# Antibody variants against a DUF1508 protein

The target is a DUF1508 domain-containing protein from Gammaproteobacteria: MKVIDSKNWAWYLFEHEGSLYLDANCNMSAFGYTYMIKLNEVEQQQYKSGGRDYLNKLAHDIHYSVPIAKGTTSIYKDRGVSKDLSALATEAVKTWREGTNFS

The starting binder is an antibody Fv: VH: EVQLVQSGAEVKKPGASVKVSCKASGYTFTFHDIHWVRQAPGQGLEWIGGILPALSIGYYRRKFQGRVTMTADTSTSTVYMELSSLRSEDTAVYYCARDVGDDYITPGAFAYWGQGTLVTVSS VL: DVQVTQSPSSLSASVGDRVTITCRSSQSLEDAWYPIEVSWYLHKPGKAPQLLIYDNSNRASGVPDRFSGSGSGTDFTLTISSLQPEDFATYYCLQLTYSSLTFGQGTKVEIK

Predicted complex (target, then binder):
Amino acid sequence: MKVIDSKNWAWYLFEHEGSLYLDANCNMSAFGYTYMIKLNEVEQQQYKSGGRDYLNKLAHDIHYSVPIAKGTTSIYKDRGVSKDLSALATEAVKTWREGTNFS
Amino acid sequence: EVQLVQSGAEVKKPGASVKVSCKASGYTFTFHDIHWVRQAPGQGLEWIGGILPALSIGYYRRKFQGRVTMTADTSTSTVYMELSSLRSEDTAVYYCARDVGDDYITPGAFAYWGQGTLVTVSS
Amino acid sequence: DVQVTQSPSSLSASVGDRVTITCRSSQSLEDAWYPIEVSWYLHKPGKAPQLLIYDNSNRASGVPDRFSGSGSGTDFTLTISSLQPEDFATYYCLQLTYSSLTFGQGTKVEIK
Repeated sequence: MKVIDSKNWAWYLFEHEGSLYLDANCNMSAFGYTYMIKLNEVEQQQYKSGGRDYLNKLAHDIHYSVPIAKGTTSIYKDRGVSKDLSALATEAVKTWREGTNFS
Repeated sequence: EVQLVQSGAEVKKPGASVKVSCKASGYTFTFHDIHWVRQAPGQGLEWIGGILPALSIGYYRRKFQGRVTMTADTSTSTVYMELSSLRSEDTAVYYCARDVGDDYITPGAFAYWGQGTLVTVSS
Repeated sequence: DVQVTQSPSSLSASVGDRVTITCRSSQSLEDAWYPIEVSWYLHKPGKAPQLLIYDNSNRASGVPDRFSGSGSGTDFTLTISSLQPEDFATYYCLQLTYSSLTFGQGTKVEIK
């Protein structure tokens, strides 16, 4: 899994085994969580046409739907990735940040 | 044009509560959080908390947890901050603020500010 | 609790001087999901704070070129290349970390 794009404090975009994954920042100014989904075919097509602007919209929609809330009506409720994929994303972010921190 | 307009100055006694309003205009109210920042006399700026307006979900700095409540009324595009059990050290100018982002939030940076509301707590 | 320390707490300067203000975080970077983000504000008595710099180095709309931001990790800097009469004010940094949104204590820039 590798980081292919990001917007600071908004989202990370990952590639893993030919699939795209978006990790949305659902923190409310450093409080809360992040939530990662695998992009489905429609979302990948929207990303191809809309680029980063589409990812901004998708990350916002995930965040404001509050997918982990009790009684949530979020359409993203059951789209959270497995712990194994989350662990790969964590290592990918660490590697990517070490490459950008000039140390 | 993004504008945040706050309610007028308040004078309260210790132990009372105060409710300050912040009316937003010039953007989609539910696309951006509203934050509250205060400054006591001779002190620096202090972040109190924020609110996700679409669901009226407030989140607060630990220091204020249990004394502050934030609510939103989407029909009037207005946020309210209520601070209870007031003390003399709560005397401050209270600001509402919104992030710098255009269409969607940009966390951690406040470009738009209300005019401030002086809250005085004295016996 | 994240501690945010500005240096200096105050300074005296003349019009035309170069001014440098630093903002340091106690936050460790090793476990951070996102890097620390800093924004800078100008504040005058009786007025709302004004955003100068966001995301470490981006000037807000309408902010003059003499204001610049830099830094990464835990150390960030606001520079005013040639101080103007309207720049005498108190300056604040605001740090976004995974655990907090925290203002520095402020730096008062006074006329010499």

Numbering runs sequentially along each chain. Binder residues are labelled heavy or light, and all others belong to the target.

On one side of the site, the light chain's CDR-L1 loop meets Asn8, Trp9, Tyr12 and the helix bearing Ala89, Thr90, Val93 and Arg97. On the other, the heavy chain covers the helical stretch from Asn56 to Tyr64 and loop residues Met28, Phe31 and Val66.

All structures and outcomes here are computed predictions, so experiments might show something different. Each trial mutates the best design so far, called the template, and is compared with it.

## 1. Light P35E

The binder receives light P35E, and predicted binding is essentially unchanged. The proline rests against Asn8 and Arg97 and has a backbone hydrogen bond with Trp9, whereas glutamate only grazes Asn8. The contacts do not explain why this loss costs so little. The template stays.

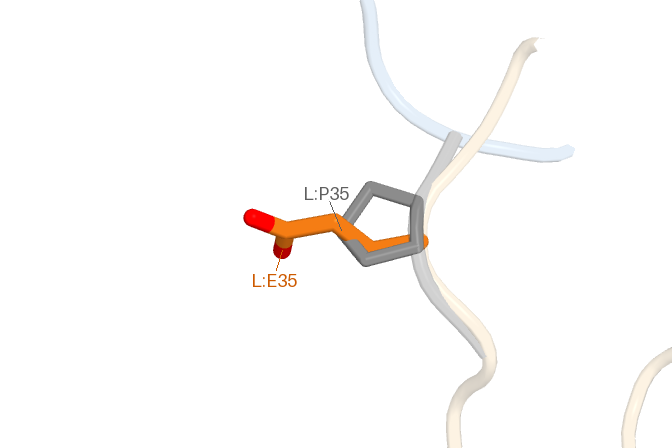
Light P35E, with the old binder laid onto the new pose, the old side chain gray and the new orange; target residues, blue in other close-ups, are too distant to draw. The close-ups each come from a single predicted structure, whose polar contacts are dashed; the text goes by what most predictions agree on, which may be fewer bonds.

## 2. Light P35D

The sequence containing light P35D is predicted to bind more tightly. Aspartate keeps the backbone hydrogen bond with Trp9, adds another with Asn8 and forms a salt bridge with Arg97. Light Trp33 also gains a backbone hydrogen bond with Arg97. Since glutamate offers the same charge without benefit, aspartate's shorter reach probably matters. This variant becomes the template.

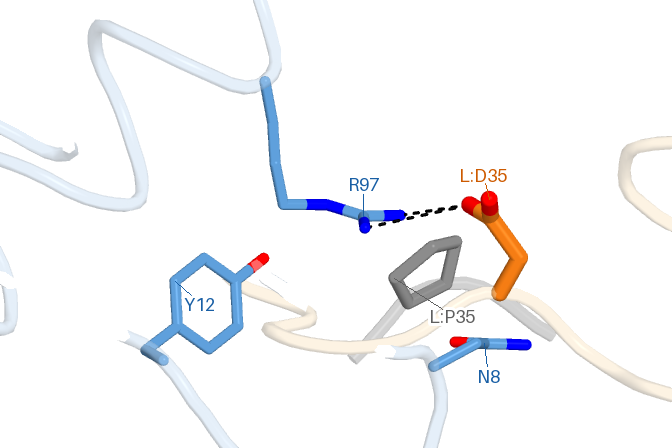
Light P35D with target Asn8, Tyr12 and Arg97.

## 3. Light W33R

Judged against the template, light W33R greatly diminishes predicted binding. The tryptophan lies against Tyr12, Phe14, Ala89, Thr90 and Val93, a largely nonpolar surface joining strand and helix. The variant cannot be placed reliably, but a flexible, charged arginine is plausibly a poor substitute for that broad ring system.

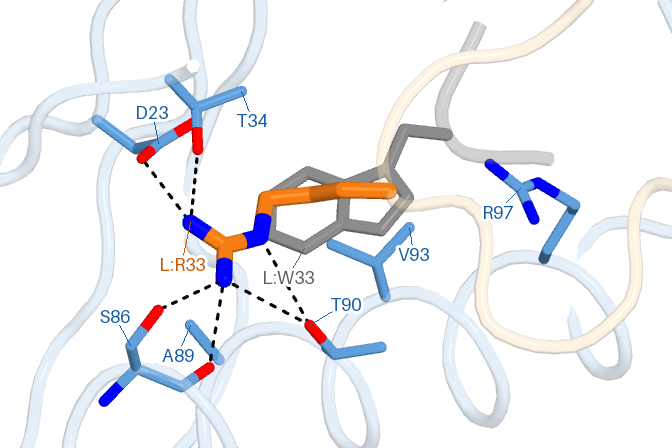
Light W33R with target residues including Asp23, Thr90 and Val93.

## 4. Light W33E/Y34F

The complex bearing light W33E/Y34F is likely far looser than the template's. The mutations replace the tryptophan with an acid and remove the hydroxyl of light Tyr34, which contacts Asn8, Trp9, Tyr12 and Asn25. No dependable pose emerges, and this trial alone cannot divide the blame.

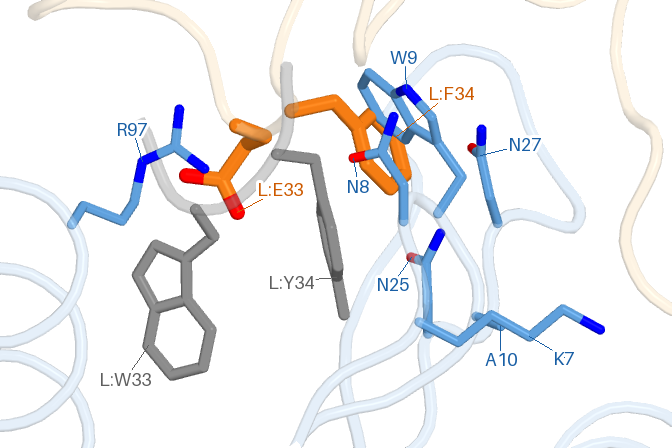
Light W33E/Y34F laid onto the template's pose, near target Asn8, Trp9, Asn25 and Arg97.

## 5. Light S100N

Light S100N is a probable wash for predicted binding. Neither serine nor asparagine holds a steady contact with the target from this CDR-L3 position, which may be why the polar swap passes unnoticed. It is not carried forward.

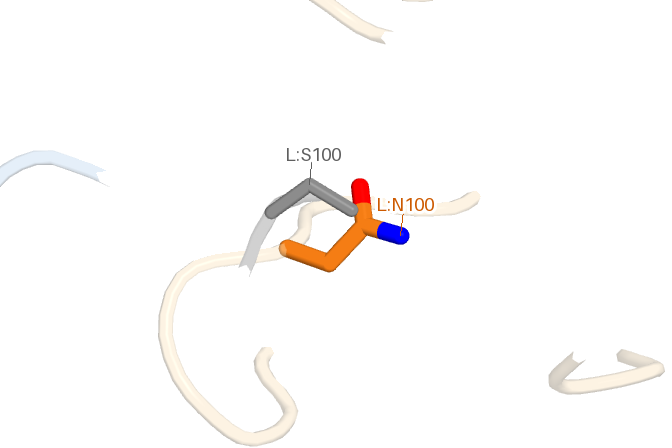
Light S100N, with no target residue near enough to draw.

## 6. Light W33R/Y34F

The binder receives light W33R/Y34F, and predicted binding declines. Light Phe34 keeps the tyrosine's contacts. Light Arg33 retains the backbone hydrogen bonds and forms a salt bridge with Asp23, but gives up Phe14, Ala89, Thr90 and Val93. The charge pair apparently cannot repay that lost packing. Why the decline is milder than with light W33R alone is unclear.

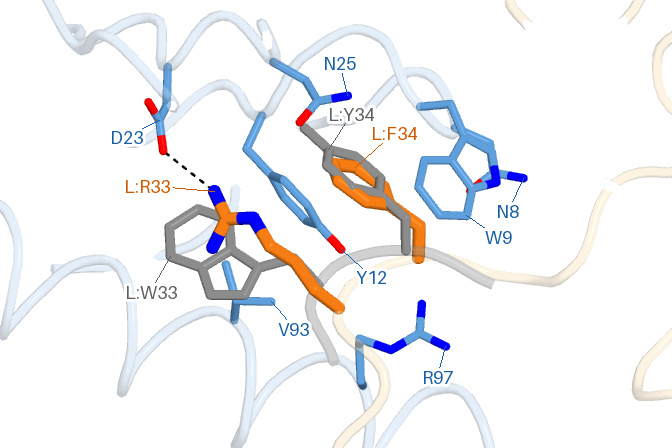
Light W33R/Y34F with target residues including Trp9, Tyr12 and Asp23.

## 7. Heavy Y59F/light Y98F

The sequence containing heavy Y59F/light Y98F is predicted to bind about as tightly as the template. Heavy residue 59 keeps Met28 and trades Ser29 for Phe31, while light residue 98 eases off Trp9. Heavy Trp47 and light Leu101 pick up Ser29, so gains and losses may balance. The template stays.

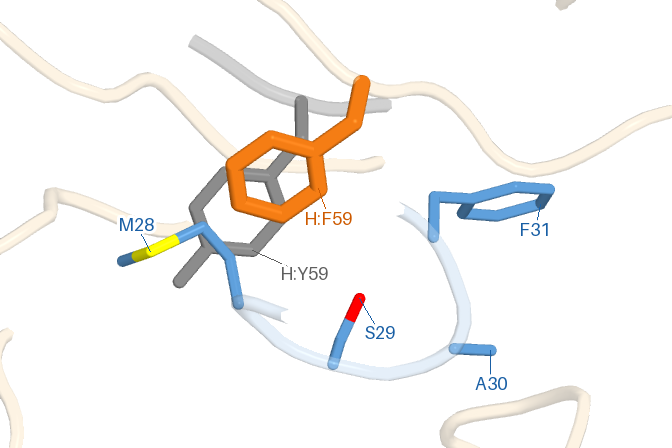
Heavy Y59F with target Met28, Ser29, Ala30 and Phe31.

## 8. Heavy L52G/light A32V

Against the template, heavy L52G/light A32V sharply reduces predicted binding. Beforehand, heavy Leu52 leans on Met28 and light Ala32 has a backbone hydrogen bond with Arg97; afterwards the pose is uncertain. Glycine may leave a gap, or branched valine may crowd CDR-L1, but neither effect is isolated.

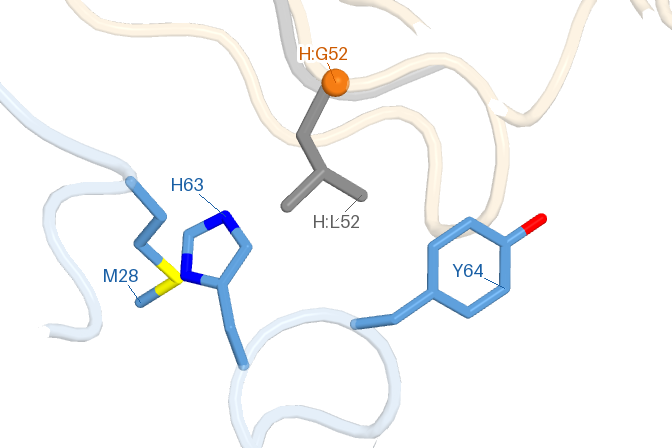
Heavy L52G laid onto the template's pose, with target Met28, His63 and Tyr64.

## 9. Heavy P107E/light Y34F

The complex bearing heavy P107E/light Y34F is predicted to be about as tight as the template's. Heavy residue 107 leaves Trp9 and merely brushes Lys7, while heavy Asp33 gains hydrogen bonding to Tyr64, perhaps compensating. Light Phe34 again preserves the tyrosine's contacts, suggesting that the ring matters more than the hydroxyl. Neither mutation is kept.

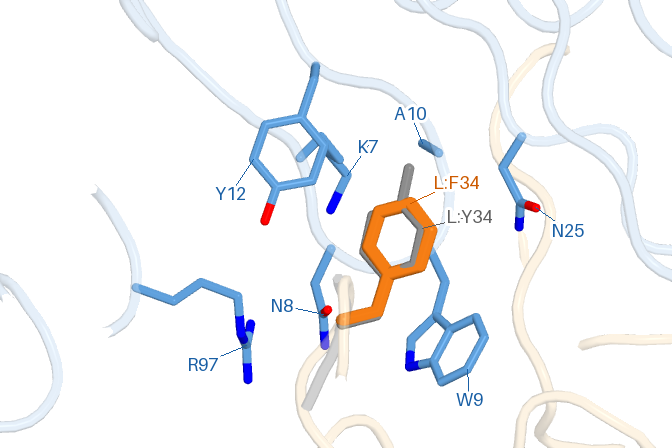
Light Y34F with target residues including Asn8, Trp9, Tyr12 and Asn25.

## 10. Heavy L52V/light W33R

Heavy L52V/light W33R brings a large predicted impairment. It shortens the side chain beside Met28 and removes the tryptophan spanning Tyr12 and Val93, leaving no trustworthy pose. Light W33R is very damaging alone, so we learn little about the valine.

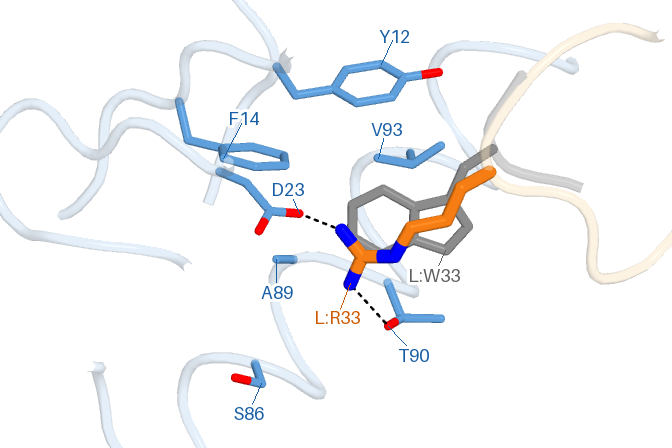
Light W33R with target residues including Tyr12, Phe14 and Val93.

## 11. Heavy L52D/L55Y

The binder receives heavy L52D/L55Y, and predicted binding falls steeply. These CDR-H2 leucines meet the hydrophobic Met28 and Val66, respectively. Burying a charge or fitting a bulky ring there could be costly, though without a reliable pose both explanations remain guesses.

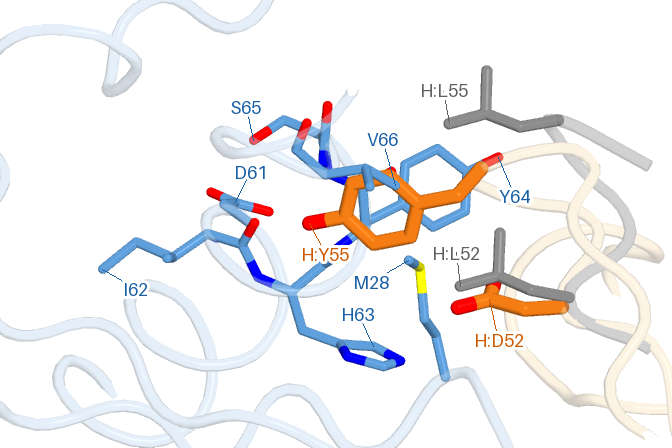
Heavy L52D/L55Y laid onto the template's pose, near target Met28, His63, Tyr64 and Val66.

## 12. Light W33E

The sequence containing light W33E is predicted to bind far more loosely. Its new contacts cannot be assigned, but glutamate probably covers the tryptophan's nonpolar site poorly and may be repelled by nearby Asp23. This mutation alone could account for the outcome of trial 4.

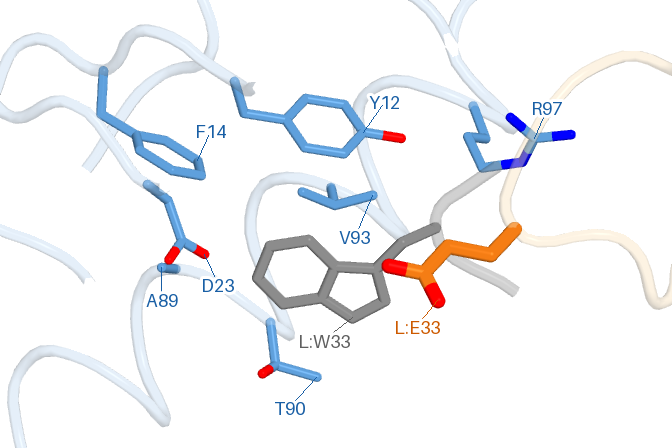
Light W33E with target residues including Tyr12, Asp23 and Val93.

## 13. Light T97G/S100G

Judged against the template, light T97G/S100G improves predicted binding. Direct contacts change little: light residue 97 still skims Trp9, and light residue 100 now just reaches Ser29 and Ala30. Elsewhere, heavy Asp33 gains a hydrogen bond to Tyr64. Glycine's flexibility may let CDR-L3 settle more comfortably, though neither mutation can be credited separately. Both enter the template.

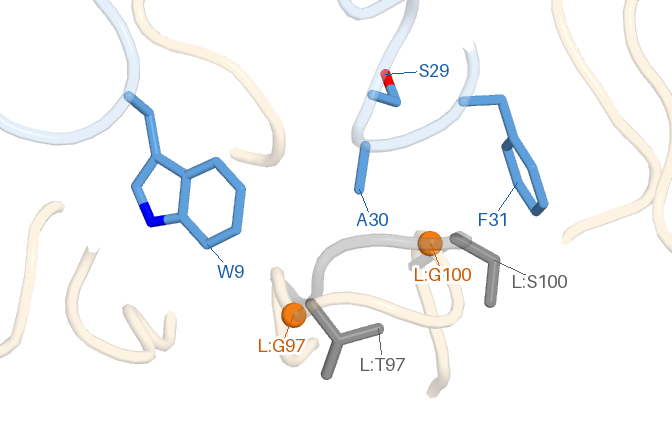
Light T97G/S100G with target Trp9, Ser29, Ala30 and Phe31.

## 14. Light W33V

The complex bearing light W33V is expected to be looser than the template's. Valine preserves the backbone hydrogen bonds with Tyr12 and Arg97, but of the tryptophan's packing partners only Val93 remains. Being hydrophobic seems insufficient without the size and shape to span the site.

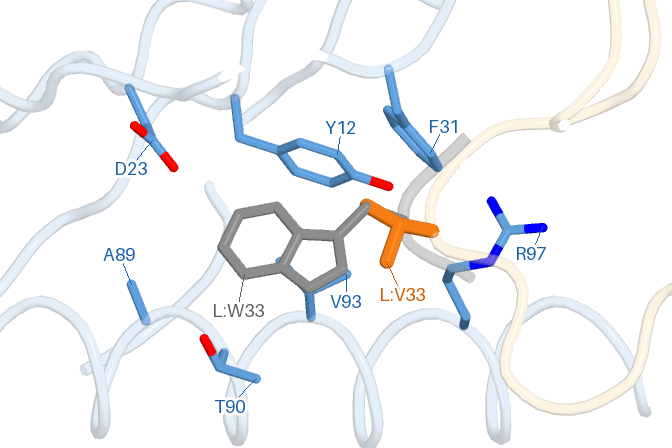
Light W33V with target residues including Tyr12, Val93 and Arg97.

## 15. Heavy L55V/I57V

Heavy L55V/I57V yields a predicted improvement. Heavy Val55 keeps the contact with Val66, while heavy Val57 lets go of Met28. Heavy Leu52 shifts from Met28 and Tyr64 to His63, and heavy Ile105 reaches Asn56. Smaller side chains may allow the heavy loops to reseat, although their separate contributions are unknown. The pair joins the template.

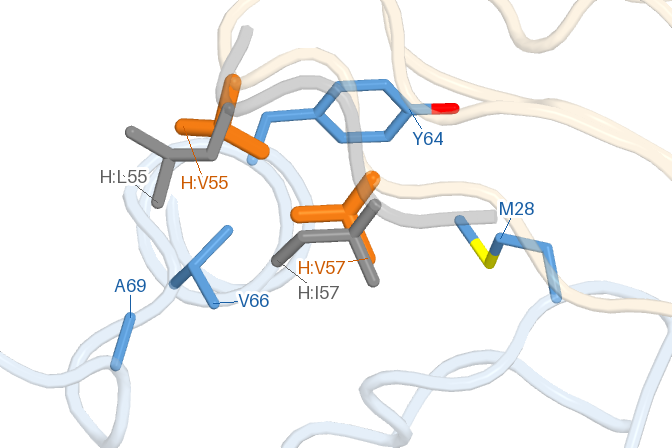
Heavy L55V/I57V with target Met28, Tyr64, Val66 and Ala69.

## 16. Light A32S/W33F

The binder receives light A32S/W33F, and the outcome is a large decline in predicted binding. Both positions keep their backbone hydrogen bonds. Phenylalanine still meets Thr90 and Val93 but loses the packing against Tyr12, Phe14 and Ala89. Its smaller ring may underfill the site, though the serine could share responsibility.

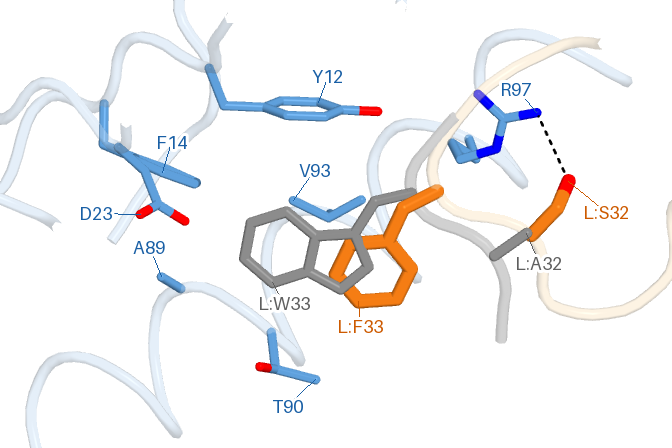
Light A32S/W33F with target residues including Tyr12, Thr90, Val93 and Arg97.

## 17. Heavy L52G/T106D

The sequence containing heavy L52G/T106D is predicted to bind more loosely. Heavy Gly52 loses His63 and only grazes Tyr64, while heavy Asp106 loses the threonine's faint contacts with Met28 and Tyr64. Backbone hydrogen bonds from heavy Phe31 to His60 and heavy Asp33 to Tyr64 also disappear, suggesting that the pair unsettles the hold on this helix.

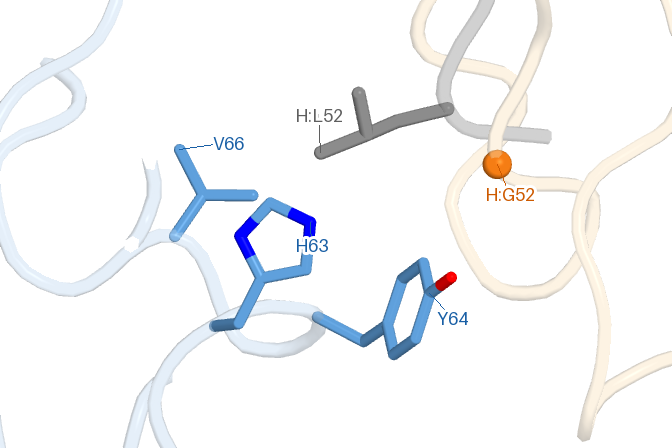
Heavy L52G with target His63, Tyr64 and Val66.

## 18. Light Y98I

Against the template, light Y98I diminishes predicted binding. The tyrosine sits against Trp9, whereas isoleucine makes only glancing contact with Trp9 and Ala30. A flat aromatic ring probably reaches and matches the target's tryptophan better than a shorter, branched side chain does.

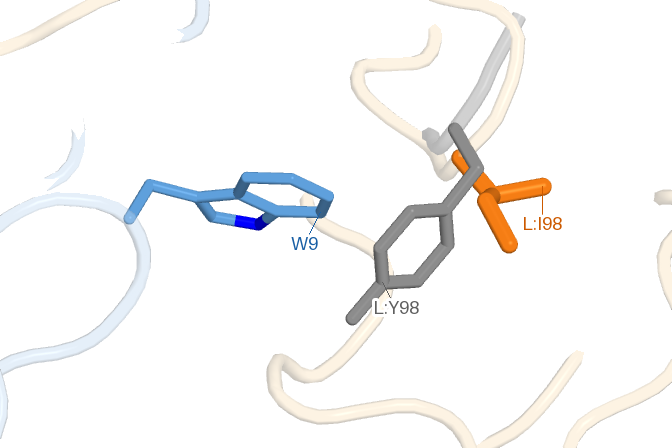
Light Y98I with target Trp9.

## The best design and what the target favors

The best design comes from trial 15 and carries light P35D/T97G/S100G with heavy L55V/I57V: VH: EVQLVQSGAEVKKPGASVKVSCKASGYTFTFHDIHWVRQAPGQGLEWIGGILPAVSVGYYRRKFQGRVTMTADTSTSTVYMELSSLRSEDTAVYYCARDVGDDYITPGAFAYWGQGTLVTVSS VL: DVQVTQSPSSLSASVGDRVTITCRSSQSLEDAWYDIEVSWYLHKPGKAPQLLIYDNSNRASGVPDRFSGSGSGTDFTLTISSLQPEDFATYYCLQLGYSGLTFGQGTKVEIK

It is predicted to bind far better than the start, with moderate confidence in the modelled interface.

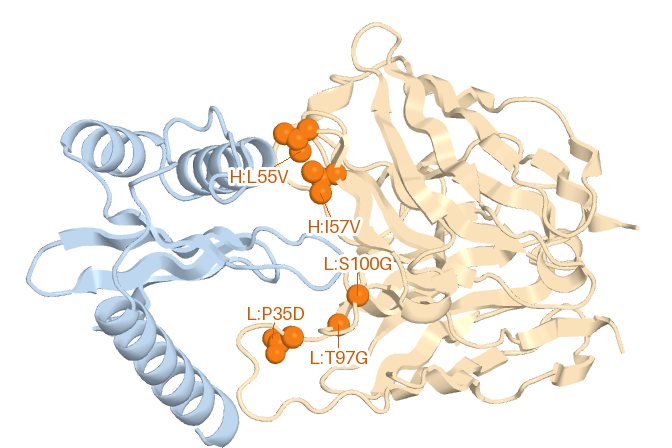
The final complex, with the target pale blue, the binder pale orange and side chains that differ from the start as orange spheres.

Above all, the predictions favor tryptophan at light 33, spanning the surface from Tyr12 and Phe14 to Ala89, Thr90 and Val93. Every variant replacing it fares worse. They also favor aspartate at light 35 to pair with Arg97, and aromatic rings at light 34 and 98 beside Trp9, where the hydroxyls appear dispensable. Glycines at light 97 and 100 help when introduced together.

In the heavy chain, the favored design holds the Asn56 to Tyr64 helix through heavy Phe31, Asp33, Leu52, Tyr104 and Ile105, and has compact valines at heavy 55 and 57. The predictions argue against charged or smaller residues at light 33 and against losing the ring at light 98. More tentatively, because these changes appear only in pairs, they discourage replacing heavy Leu52 or putting a bulky ring at heavy 55.